Designing an antibody Fv against an Hpt domain

The starting design was an antibody Fv modelled on a largely helical face of an Hpt domain-containing protein from Thalassospira lucentensis.

Target: MGLLDRSRFDEMSSALGKDQFAMLIELLPASYQEERAKILKAIEDKDHETFHRAAHTIKGMAGNMAAEDLAEYARSLETYDGAFDEEVHASIAELDRLNEQTVAAMHAALRG

Starting design: VH: EVQLVESGGGLIQPGGSLRLSCAASGLSIDIDLLSWVRQAPGKGLEWVSVIIGSWVTFYADSVKGRFTISRDNSKNTLYLQMNSLRAEDTAVYYCARELRSDQSWGQGTLVTVSS VL: DIQMTQSPSSLSASVGDRVTITCQASQDVRKHLNWYQQKPGKAPKLLIYDATSLQTGVPSRFSGSGSGTDFTFTISSLQPEDIATYYCQQWNVTRTTFGQGTRLEIK

Predicted starting complex, target first:
């Protein structure tokens, strides 16, 4: 697996056109922050259901954009049933890092 | 070839609910922009809602809070849940796939909201 | 929201005439503007995308121009089958807006 499945990514870019696909990529930071806020609230409230749903949304977002590493990491959080402790906060920090790397890779891939 | 077929329209009283369906076939990429567009009798086209892939939705201000767009990827079906219907929601509702030059539109389904 | 204003709201022209319809956006939409033809009882049909690009299968008498806020749709030589209502649409992946439409009739 990698940050992007380049074959799928390039196929989508060609089908949608670069301008429209670039607009979708530009939505990712705001979309991520919305779900991240839900994750943090779910951790505070000890609400595993909301946590799973927000992780599921990030997995779907990443999968749709051919972001395989981010999708797989989000999938691991989607199935997490453990306690909301320091390890889960470290997992969210890693999700943040992976999302940032993924968006950067998408912009680089779009340029060619 | 992409085909879109709407269903679920009908006559409903103000305050009621309806769920519209759009059966899609021939979709070939992982992400689509799927929309609902409506047209009141004798009037112009009005965009209602869009779902982008399976992750994010947007709504026209006139329906925000009352309508919910969704999709079931396993069935290739787009939905519009319409709650708290008003007379001004009376229209033919089209589903559409809008990928720059690659567009498909359904035939439309009529929703009439009347006492 | 971006408002799209079409002019005229209706027009009559003779077969062979050059027909021009304009569309003005309330803010810069770059080239993200489409033109549609709609006949009674039918779904809209895309004619022009990205302001100037002719859709496959659409006759070359149809054309579009402009960018930013001011757009023009032209039928170079009107044919009887061109009787329809025409819509401009600005598109953004998060929101789209249609113009109010232009009803075209043959004299």
């Amino acid at each position: 697996m990698g940050l992007l499945d380049r074959s799928r990514f390039d196929e989508m870019s060609s089908a949608l056109g670069k301008d429209q696909f670039a607009m979708l990529i530009e939505l990712l930071p705001a979309s991520y922050q919305e779900e991240r806020a839900k994750i943090l609230k779910a951790i505070e409230d000890k609400d595993h259901e909301t946590f799973h749903r927000a992780a599921h949304t990030i997995k779907g977002m990443a999968g749709n954009m051919a972001a395989e590493d981010l999708a797989e990491y989000a999938r691991s959080l989607e199935t997490y049933d453990g306690a909301f402790d320091e390890e889960v906060h470290a997992s969210i920090a890693e999700l943040d890092r992976l999302n940032e790397q993924t968006v950067a890779a998408m912009h680089a891939a779009l340029r060619g | 070839e992409v085909q879109l077929v709407e269903s679920g329209g009908g006559l409903i009283q103000p305050g009621g609910s309806l769920r519209l369906s759009c059966a899609a076939s021939g979709l070939s990429i992982d992400i689509d922009l799927l929309s609902w567009v409506r047209q009141a009798p004798g009037k112009g086209l009005e965009w209602v809602s869009v779902i982008i892939g399976s992750w994010v939705t947007f709504y026209a201000d006139s329906v925000k809070g009352r309508f919910t767009i969704s999709r079931d990827n396993s069935k290739n079906t787009l939905y519009l849940q319409m709650n708290s219907l008003r007379a001004e929601d009376t229209a033919v509702y089209y589903c559409a796939r809008e990928l720059r030059s690659d567009q498909s539109w359904g035939q439309g389904t009529l929703v009439t909201v009347s006492s | 929201d971006i408002q799209m204003t079409q002019s005229p709201s209706s027009l009559s022209a003779s077969v062979g005439d050059r027909v021009t319809i304009t569309c003005q956006a309330s803010q810069d939409v770059r080239k993200h503007l489409n033109w549609y033809q709609q006949k009674p009882g039918k779904a809209p049909k895309l004619l022009i995308y990205d302001a100037t690009s002719l859709q496959t299968g659409v006759p070359s008498r149809f054309s579009g121009s402009g960018s930013g806020t001011d757009f023009t749709f032209t039928i170079s030589s009107l044919q009887p089958e061109d009787i329809a209502t025409y819509y401009c649409q600005q598109w953004n992946v998060t929101r789209t807006t249609f113009g109010q439409g232009t009803r075209l009739e043959i004299k």

Numbering runs sequentially along each chain rather than by an antibody scheme. Binder residues are marked heavy-chain or light-chain, and all others are the target's. Every structure and binding outcome here was computed, not measured.

Heavy-chain Ile31, in CDR-H1, rested on target Met12, and heavy-chain Leu99, in CDR-H3, on Leu16. In CDR-H2, heavy-chain Ile52, Trp55 and Phe58 together covered target Leu24, Leu27, Leu28, Ser31 and Met61. Heavy-chain Asp30 and Ser54 hydrogen-bonded to target Asn64. Light-chain His32, in CDR-L1, and Trp91, Val93 and Thr94, in CDR-L3, lay along the target helix from Gln20 to Leu27. Each candidate was built from and compared with the reference, the best design up to that point.

Heavy-chain I31L + L33Y + F58P was predicted to be harmful. No reliable pose emerged, so the new contacts are unknown. Proline may have distorted CDR-H2 while removing the ring that lay on target Leu27.

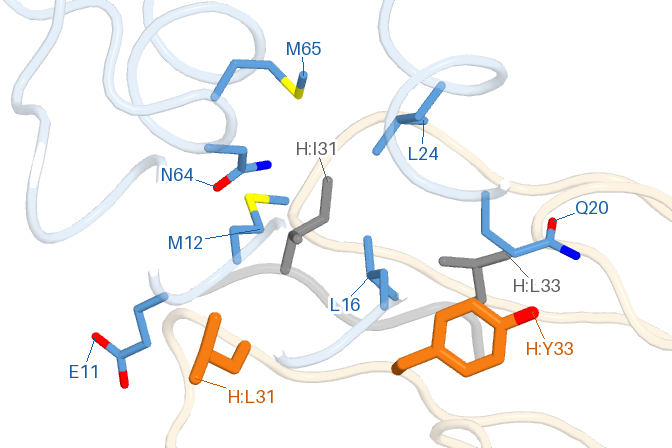
Heavy-chain I31L + L33Y near target Met12, Leu16 and Gln20, with old side chains gray, new ones orange and target residues blue. Dashes in these pictures mark polar contacts in a single prediction; the description keeps to bonds found in a majority of the models.

Heavy-chain D30S + S101K with light-chain H32N was predicted to be very helpful. Heavy-chain Ser30 exchanged a backbone hydrogen bond to target Asn64 for a hydrogen bond to Arg8 and packing on Met12. Light-chain Asn32 gave up the histidine's contact with target Met23 and hydrogen-bonded to Asp19 and Gln20. Heavy-chain Lys101, like the serine before it, made no lasting contact. Elsewhere, heavy-chain Ile29 reached target Glu11, heavy-chain Trp55 reached Met65, and heavy-chain Arg100 formed a backbone hydrogen bond with Ala15. Small, neutral polar side chains may suit these charged edges of the site, although no edit was tested alone. This candidate became the reference.

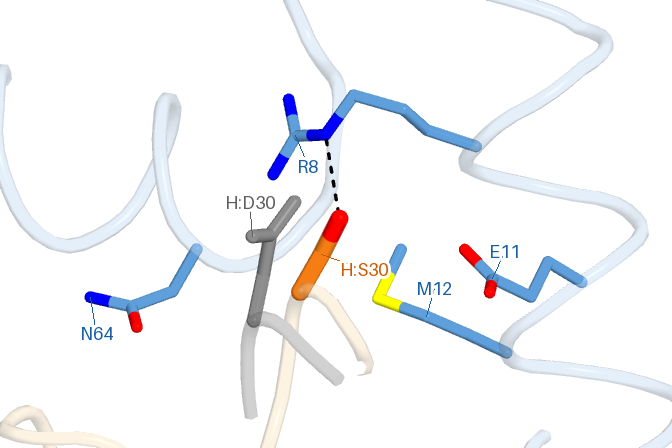
Heavy-chain D30S beside target Arg8, Glu11, Met12 and Asn64.

Heavy-chain S30G + I31G with light-chain V93G was predicted to be very harmful. The model could not place this Fv with confidence. Glycine removed side chains that had engaged target Arg8, Met12, Gln20 and Leu24, and probably loosened both loops.

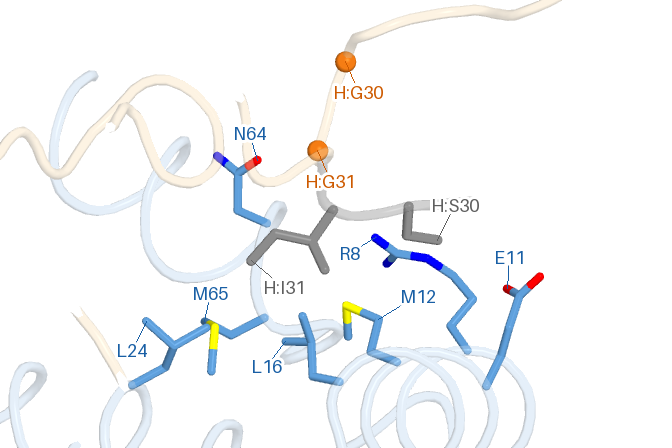
Heavy-chain S30G + I31G, overlaid on the reference pose, near target Arg8, Glu11 and Met12.

For heavy-chain S54K + L99W with light-chain W91R, the prediction was again very harmful. The pose was uncertain. The original residues had contacted target Asn64, Ala15, and Leu16 and Gln20, respectively. Extra bulk beside Ala15 or a charge against the nonpolar Leu16 could have been hard to accommodate.

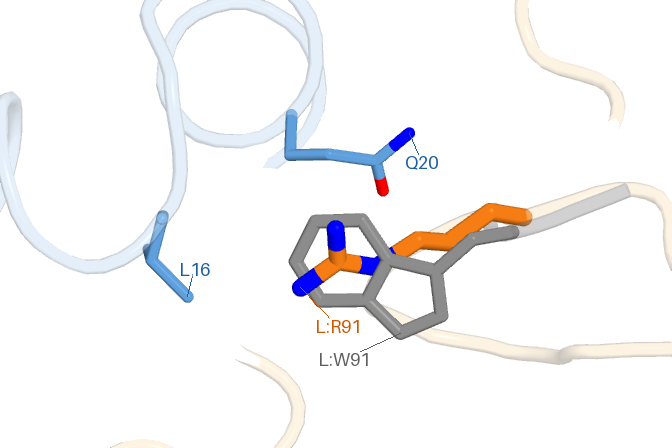
Light-chain W91R beside target Leu16 and Gln20.

Light-chain R30D + V93I + T94F was predicted to be helpful. Light-chain Phe94 spanned target Met23, Leu24 and Leu27, where threonine had met only Leu27. Light-chain Ile93 kept the valine's packing on Gln20 and Leu24 and its backbone hydrogen bond to Gln20. Heavy-chain Val56 also settled onto Leu24 and Leu27. Fuller coverage of this hydrophobic patch plausibly outweighed the losses: light-chain Asp30 abandoned the arginine's salt bridge to target Asp19, and light-chain Asn32 and Trp91 lost their hydrogen bonds to Gln20. These edits were carried forward together in the new reference.

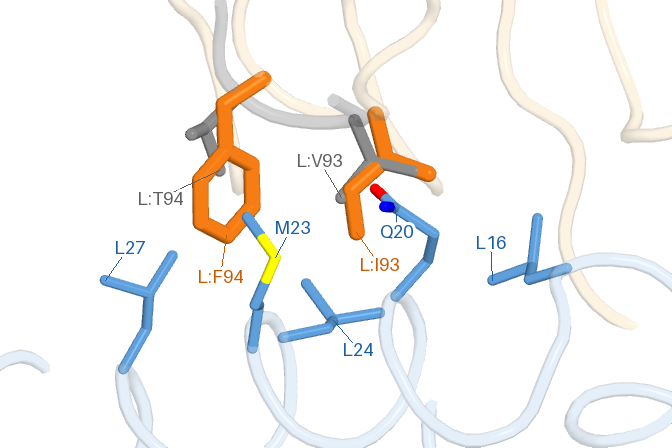
Light-chain V93I + T94F along target Gln20, Met23, Leu24 and Leu27.

Heavy-chain I29F with light-chain I93V + F94H was predicted to be very harmful. Heavy-chain Phe29 left target Glu11, while light-chain Val93 kept the isoleucine's contacts. Light-chain His94 only grazed Met23, and heavy-chain Val56 came off Leu24 and Leu27. The more polar ring appeared a poor substitute for phenylalanine on this patch.

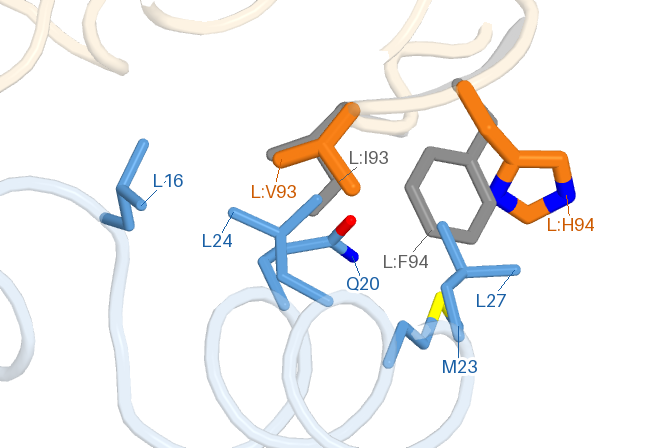
Light-chain I93V + F94H near target Met23, Leu24 and Leu27.

A very harmful effect was predicted for heavy-chain S30A + V56G with light-chain F94P. No dependable pose was found. Alanine lacks a hydroxyl to offer target Arg8, and the other edits removed much of the cover over Leu24 and Leu27.

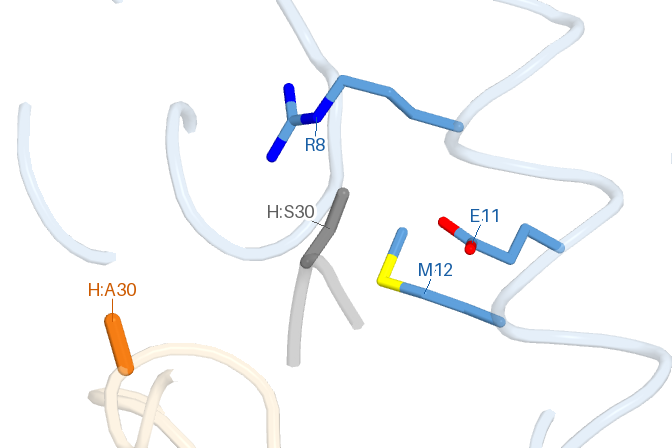
Heavy-chain S30A, overlaid on the reference pose, beside target Arg8, Glu11 and Met12.

Heavy-chain I29V with light-chain N32S + F94W was also predicted to be very harmful. The shorter heavy-chain Val29 scarcely reached target Glu11. Light-chain Ser32 lost the asparagine's hydrogen bond to Asp19, and heavy-chain Arg100 lost its salt bridge to the same residue. Light-chain Trp94 retained only Met23, suggesting that a larger ring need not fit the patch better.

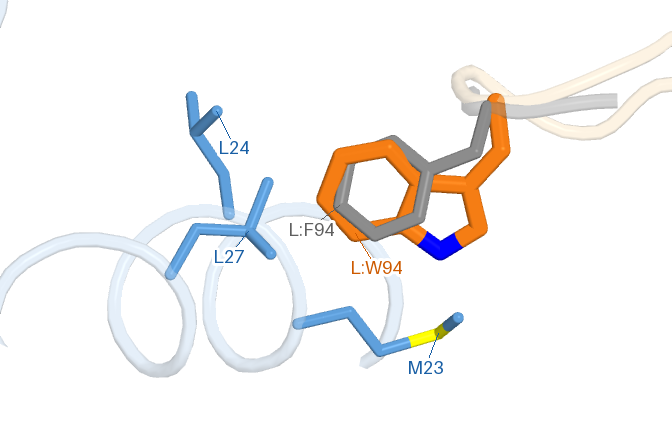
Light-chain F94W beside target Met23, Leu24 and Leu27.

Heavy-chain W55Y + V56E with light-chain N32H came out as very harmful to predicted binding. Heavy-chain Trp55 had bridged target Leu24, Leu27, Leu28 and Ser31 to Met61, Asn64 and Met65, whereas tyrosine lay only against Gly60. Heavy-chain Glu56 traded the leucines for a hydrogen bond to Ser31, probably poor compensation for the lost nonpolar packing. Light-chain His32 touched Asp19 without hydrogen-bonding, and heavy-chain Ser54 released Asn64.

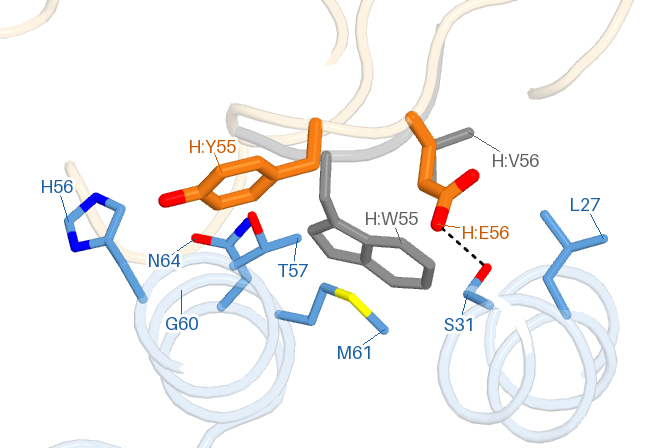
Heavy-chain W55Y + V56E among target Leu27, Ser31, Gly60, Met61 and Asn64.

Heavy-chain I31L with light-chain W91F + I93V was predicted to be harmful. Heavy-chain Leu31 reached beyond target Met12 to Phe21 and Leu24. However, light-chain Phe91 lost Leu16 while gaining a backbone hydrogen bond to Gln20, and light-chain Val93 slipped off Gln20 and Leu24. Heavy-chain Arg100 also lost its salt bridge to Asp19. Gains under CDR-H1 seemed insufficient to offset these losses.

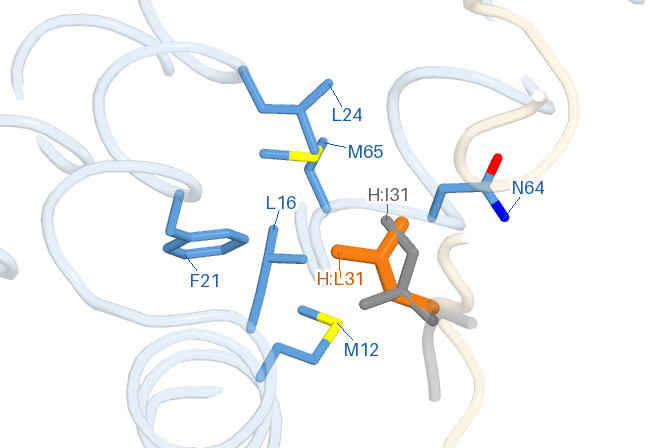
Heavy-chain I31L among target Met12, Leu16, Phe21 and Leu24.

Heavy-chain S30I + S54L with light-chain N32F was predicted to be very harmful. Each edit replaced a polar side chain with a hydrophobic one. Heavy-chain Ile30 and light-chain Phe32 still touched target Arg8 and Asp19, respectively, but without hydrogen bonds, and heavy-chain Leu54 kept only the backbone bond to Asn64. These polar target residues appeared to need bonding partners more than mere cover.

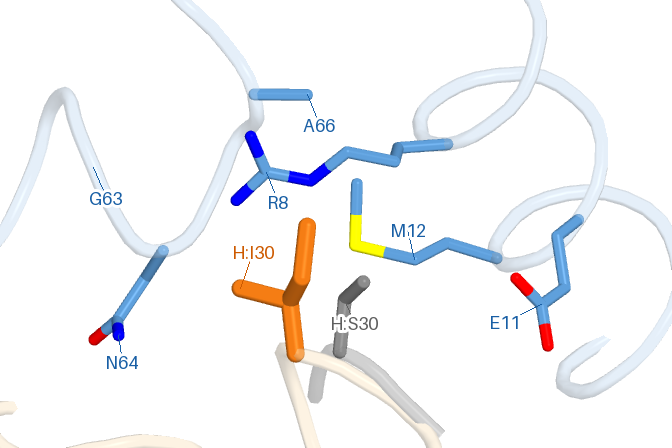
Heavy-chain S30I beside target Arg8, Glu11 and Met12.

The prediction for heavy-chain I31L with light-chain I93V + F94I was very harmful. Heavy-chain Leu31 again added target Phe21 and Leu24, and light-chain Val93 again only brushed Met23. Light-chain Ile94 held Leu27 alone, while heavy-chain Trp55 and Val56 lost Leu24. The earlier candidate containing both I31L and I93V had kept light-chain Phe94 and suffered less, consistent with a need for that ring.

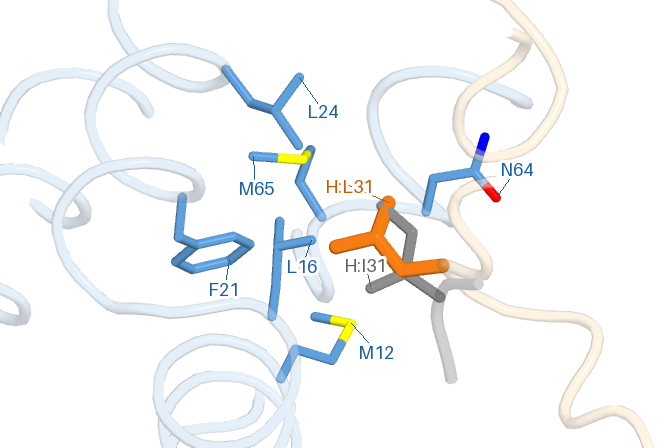
Heavy-chain I31L near target Met12, Phe21 and Leu24.

Heavy-chain I29Q + L99F with light-chain N32A was predicted to be very harmful. Heavy-chain Phe99 added target Leu16 to its Ala15 contact, but heavy-chain Gln29 left Glu11, and light-chain Ala32 lost the bond to Asp19. Heavy-chain Arg100 exchanged its hydrogen bonds to the backbone of Ala15 and Leu16 for one to Ser14, so the bulkier neighbor may have shifted CDR-H3.

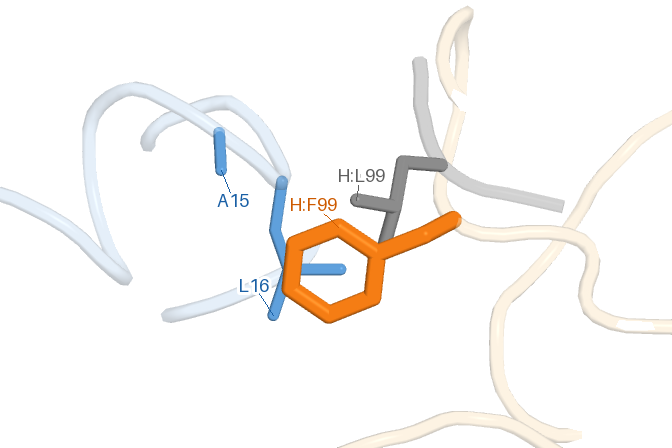
Heavy-chain L99F against target Ala15 and Leu16.

A harmful effect was predicted for heavy-chain S30G + I31V + G53D. Heavy-chain Val31 kept target Met12 and added Leu16, but heavy-chain Gly30 lost the bond to Arg8. Heavy-chain Asp53 pressed on Asn64, which the glycine had hardly touched, while heavy-chain Ser54 lost its hydrogen bonds there, possibly through crowding.

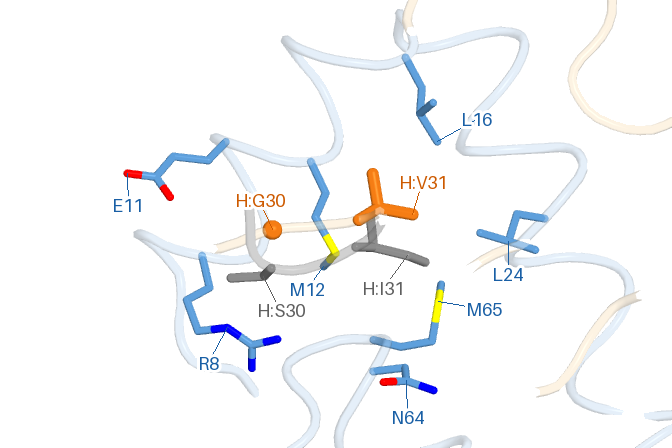
Heavy-chain S30G + I31V near target Arg8, Met12 and Leu16.

Heavy-chain S28H with light-chain I93Q + F94W was predicted to be very harmful. Heavy-chain His28 lost the serine's marginal contact with target Glu11, and light-chain Gln93 withdrew from Gln20 and Leu24. Light-chain Trp94 this time spread over Leu16, Gln20, Met23 and Leu24, but both it and heavy-chain Trp55 lost Leu27. Neither candidate with light-chain Trp94 kept that side chain on Leu27, which may matter more than its breadth of contact.

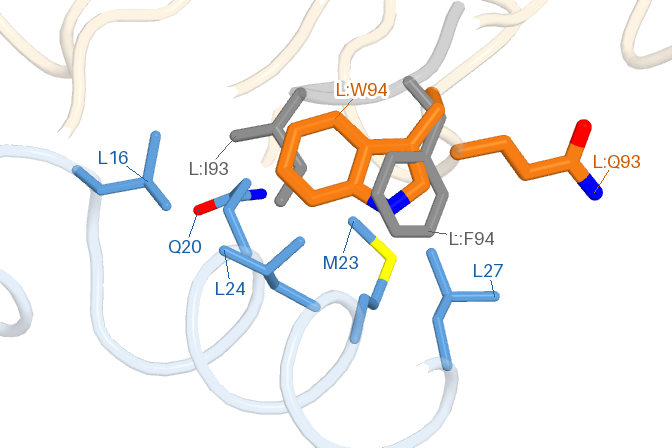
Light-chain I93Q + F94W along target Leu16, Gln20, Met23, Leu24 and Leu27.

Heavy-chain W55F + F58V with light-chain N92V was predicted to be very harmful. Heavy-chain Phe55 kept target Leu24, Leu28 and Met61 but lost Leu27, Ser31, Asn64 and Met65, and heavy-chain Val58 no longer reached Leu27. Light-chain Val92 firmed up a faint contact with Met23. As with tyrosine, the smaller ring at heavy-chain position 55 seemed unable to span the surface covered by tryptophan.

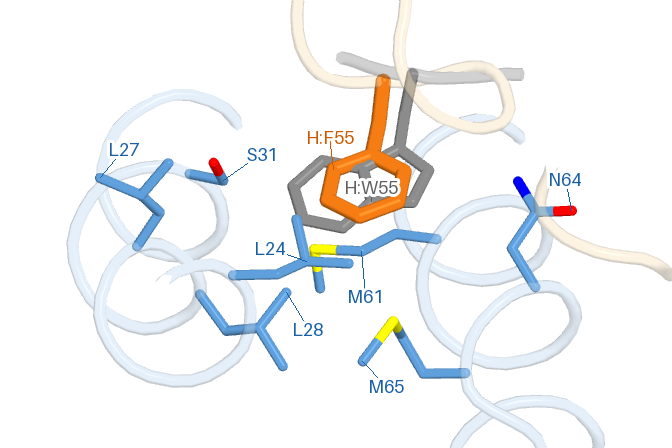
Heavy-chain W55F among target Leu24, Leu27, Leu28, Met61 and Met65.

The best design overall carried heavy-chain D30S + S101K and light-chain R30D + H32N + V93I + T94F. It was predicted to bind far better than the starting design, with a confidently modelled interface.

Final design: VH: EVQLVESGGGLIQPGGSLRLSCAASGLSISIDLLSWVRQAPGKGLEWVSVIIGSWVTFYADSVKGRFTISRDNSKNTLYLQMNSLRAEDTAVYYCARELRKDQSWGQGTLVTVSS VL: DIQMTQSPSSLSASVGDRVTITCQASQDVDKNLNWYQQKPGKAPKLLIYDATSLQTGVPSRFSGSGSGTDFTFTISSLQPEDIATYYCQQWNIFRTTFGQGTRLEIK

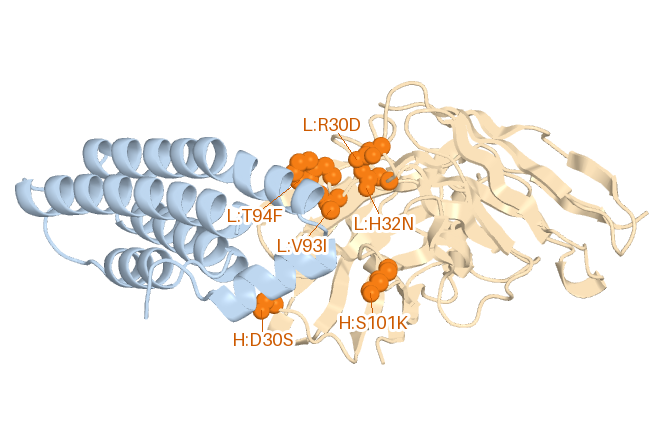
The final complex, with the target pale blue, the binder pale orange and side chains that differ from the start as orange spheres.

Because edits were always combined, preferences at single positions remain inferences. The predictions favored a hydrophobic center: heavy-chain Trp55 bridging target Leu24, Leu27 and Leu28 to Met61 and Met65, supported by heavy-chain Ile52, Val56 and Phe58, with light-chain Ile93 on Leu24 and light-chain Phe94 across Met23, Leu24 and Leu27. Heavy-chain Ile29, Ile31 and Leu99 supplied aliphatic packing on target Glu11, Met12 and Ala15, and light-chain Trp91 covered Leu16 and Gln20. At the edges, the predictions favored polar partners: heavy-chain Ser30 for target Arg8, heavy-chain Ser54 for Asn64, and light-chain Asn32 and heavy-chain Arg100 for Asp19. They argued against glycine or proline at contact positions, polar or charged groups on the leucine patch, hydrophobic replacements for the hydrogen-bonding residues, and resizing the central aromatic rings.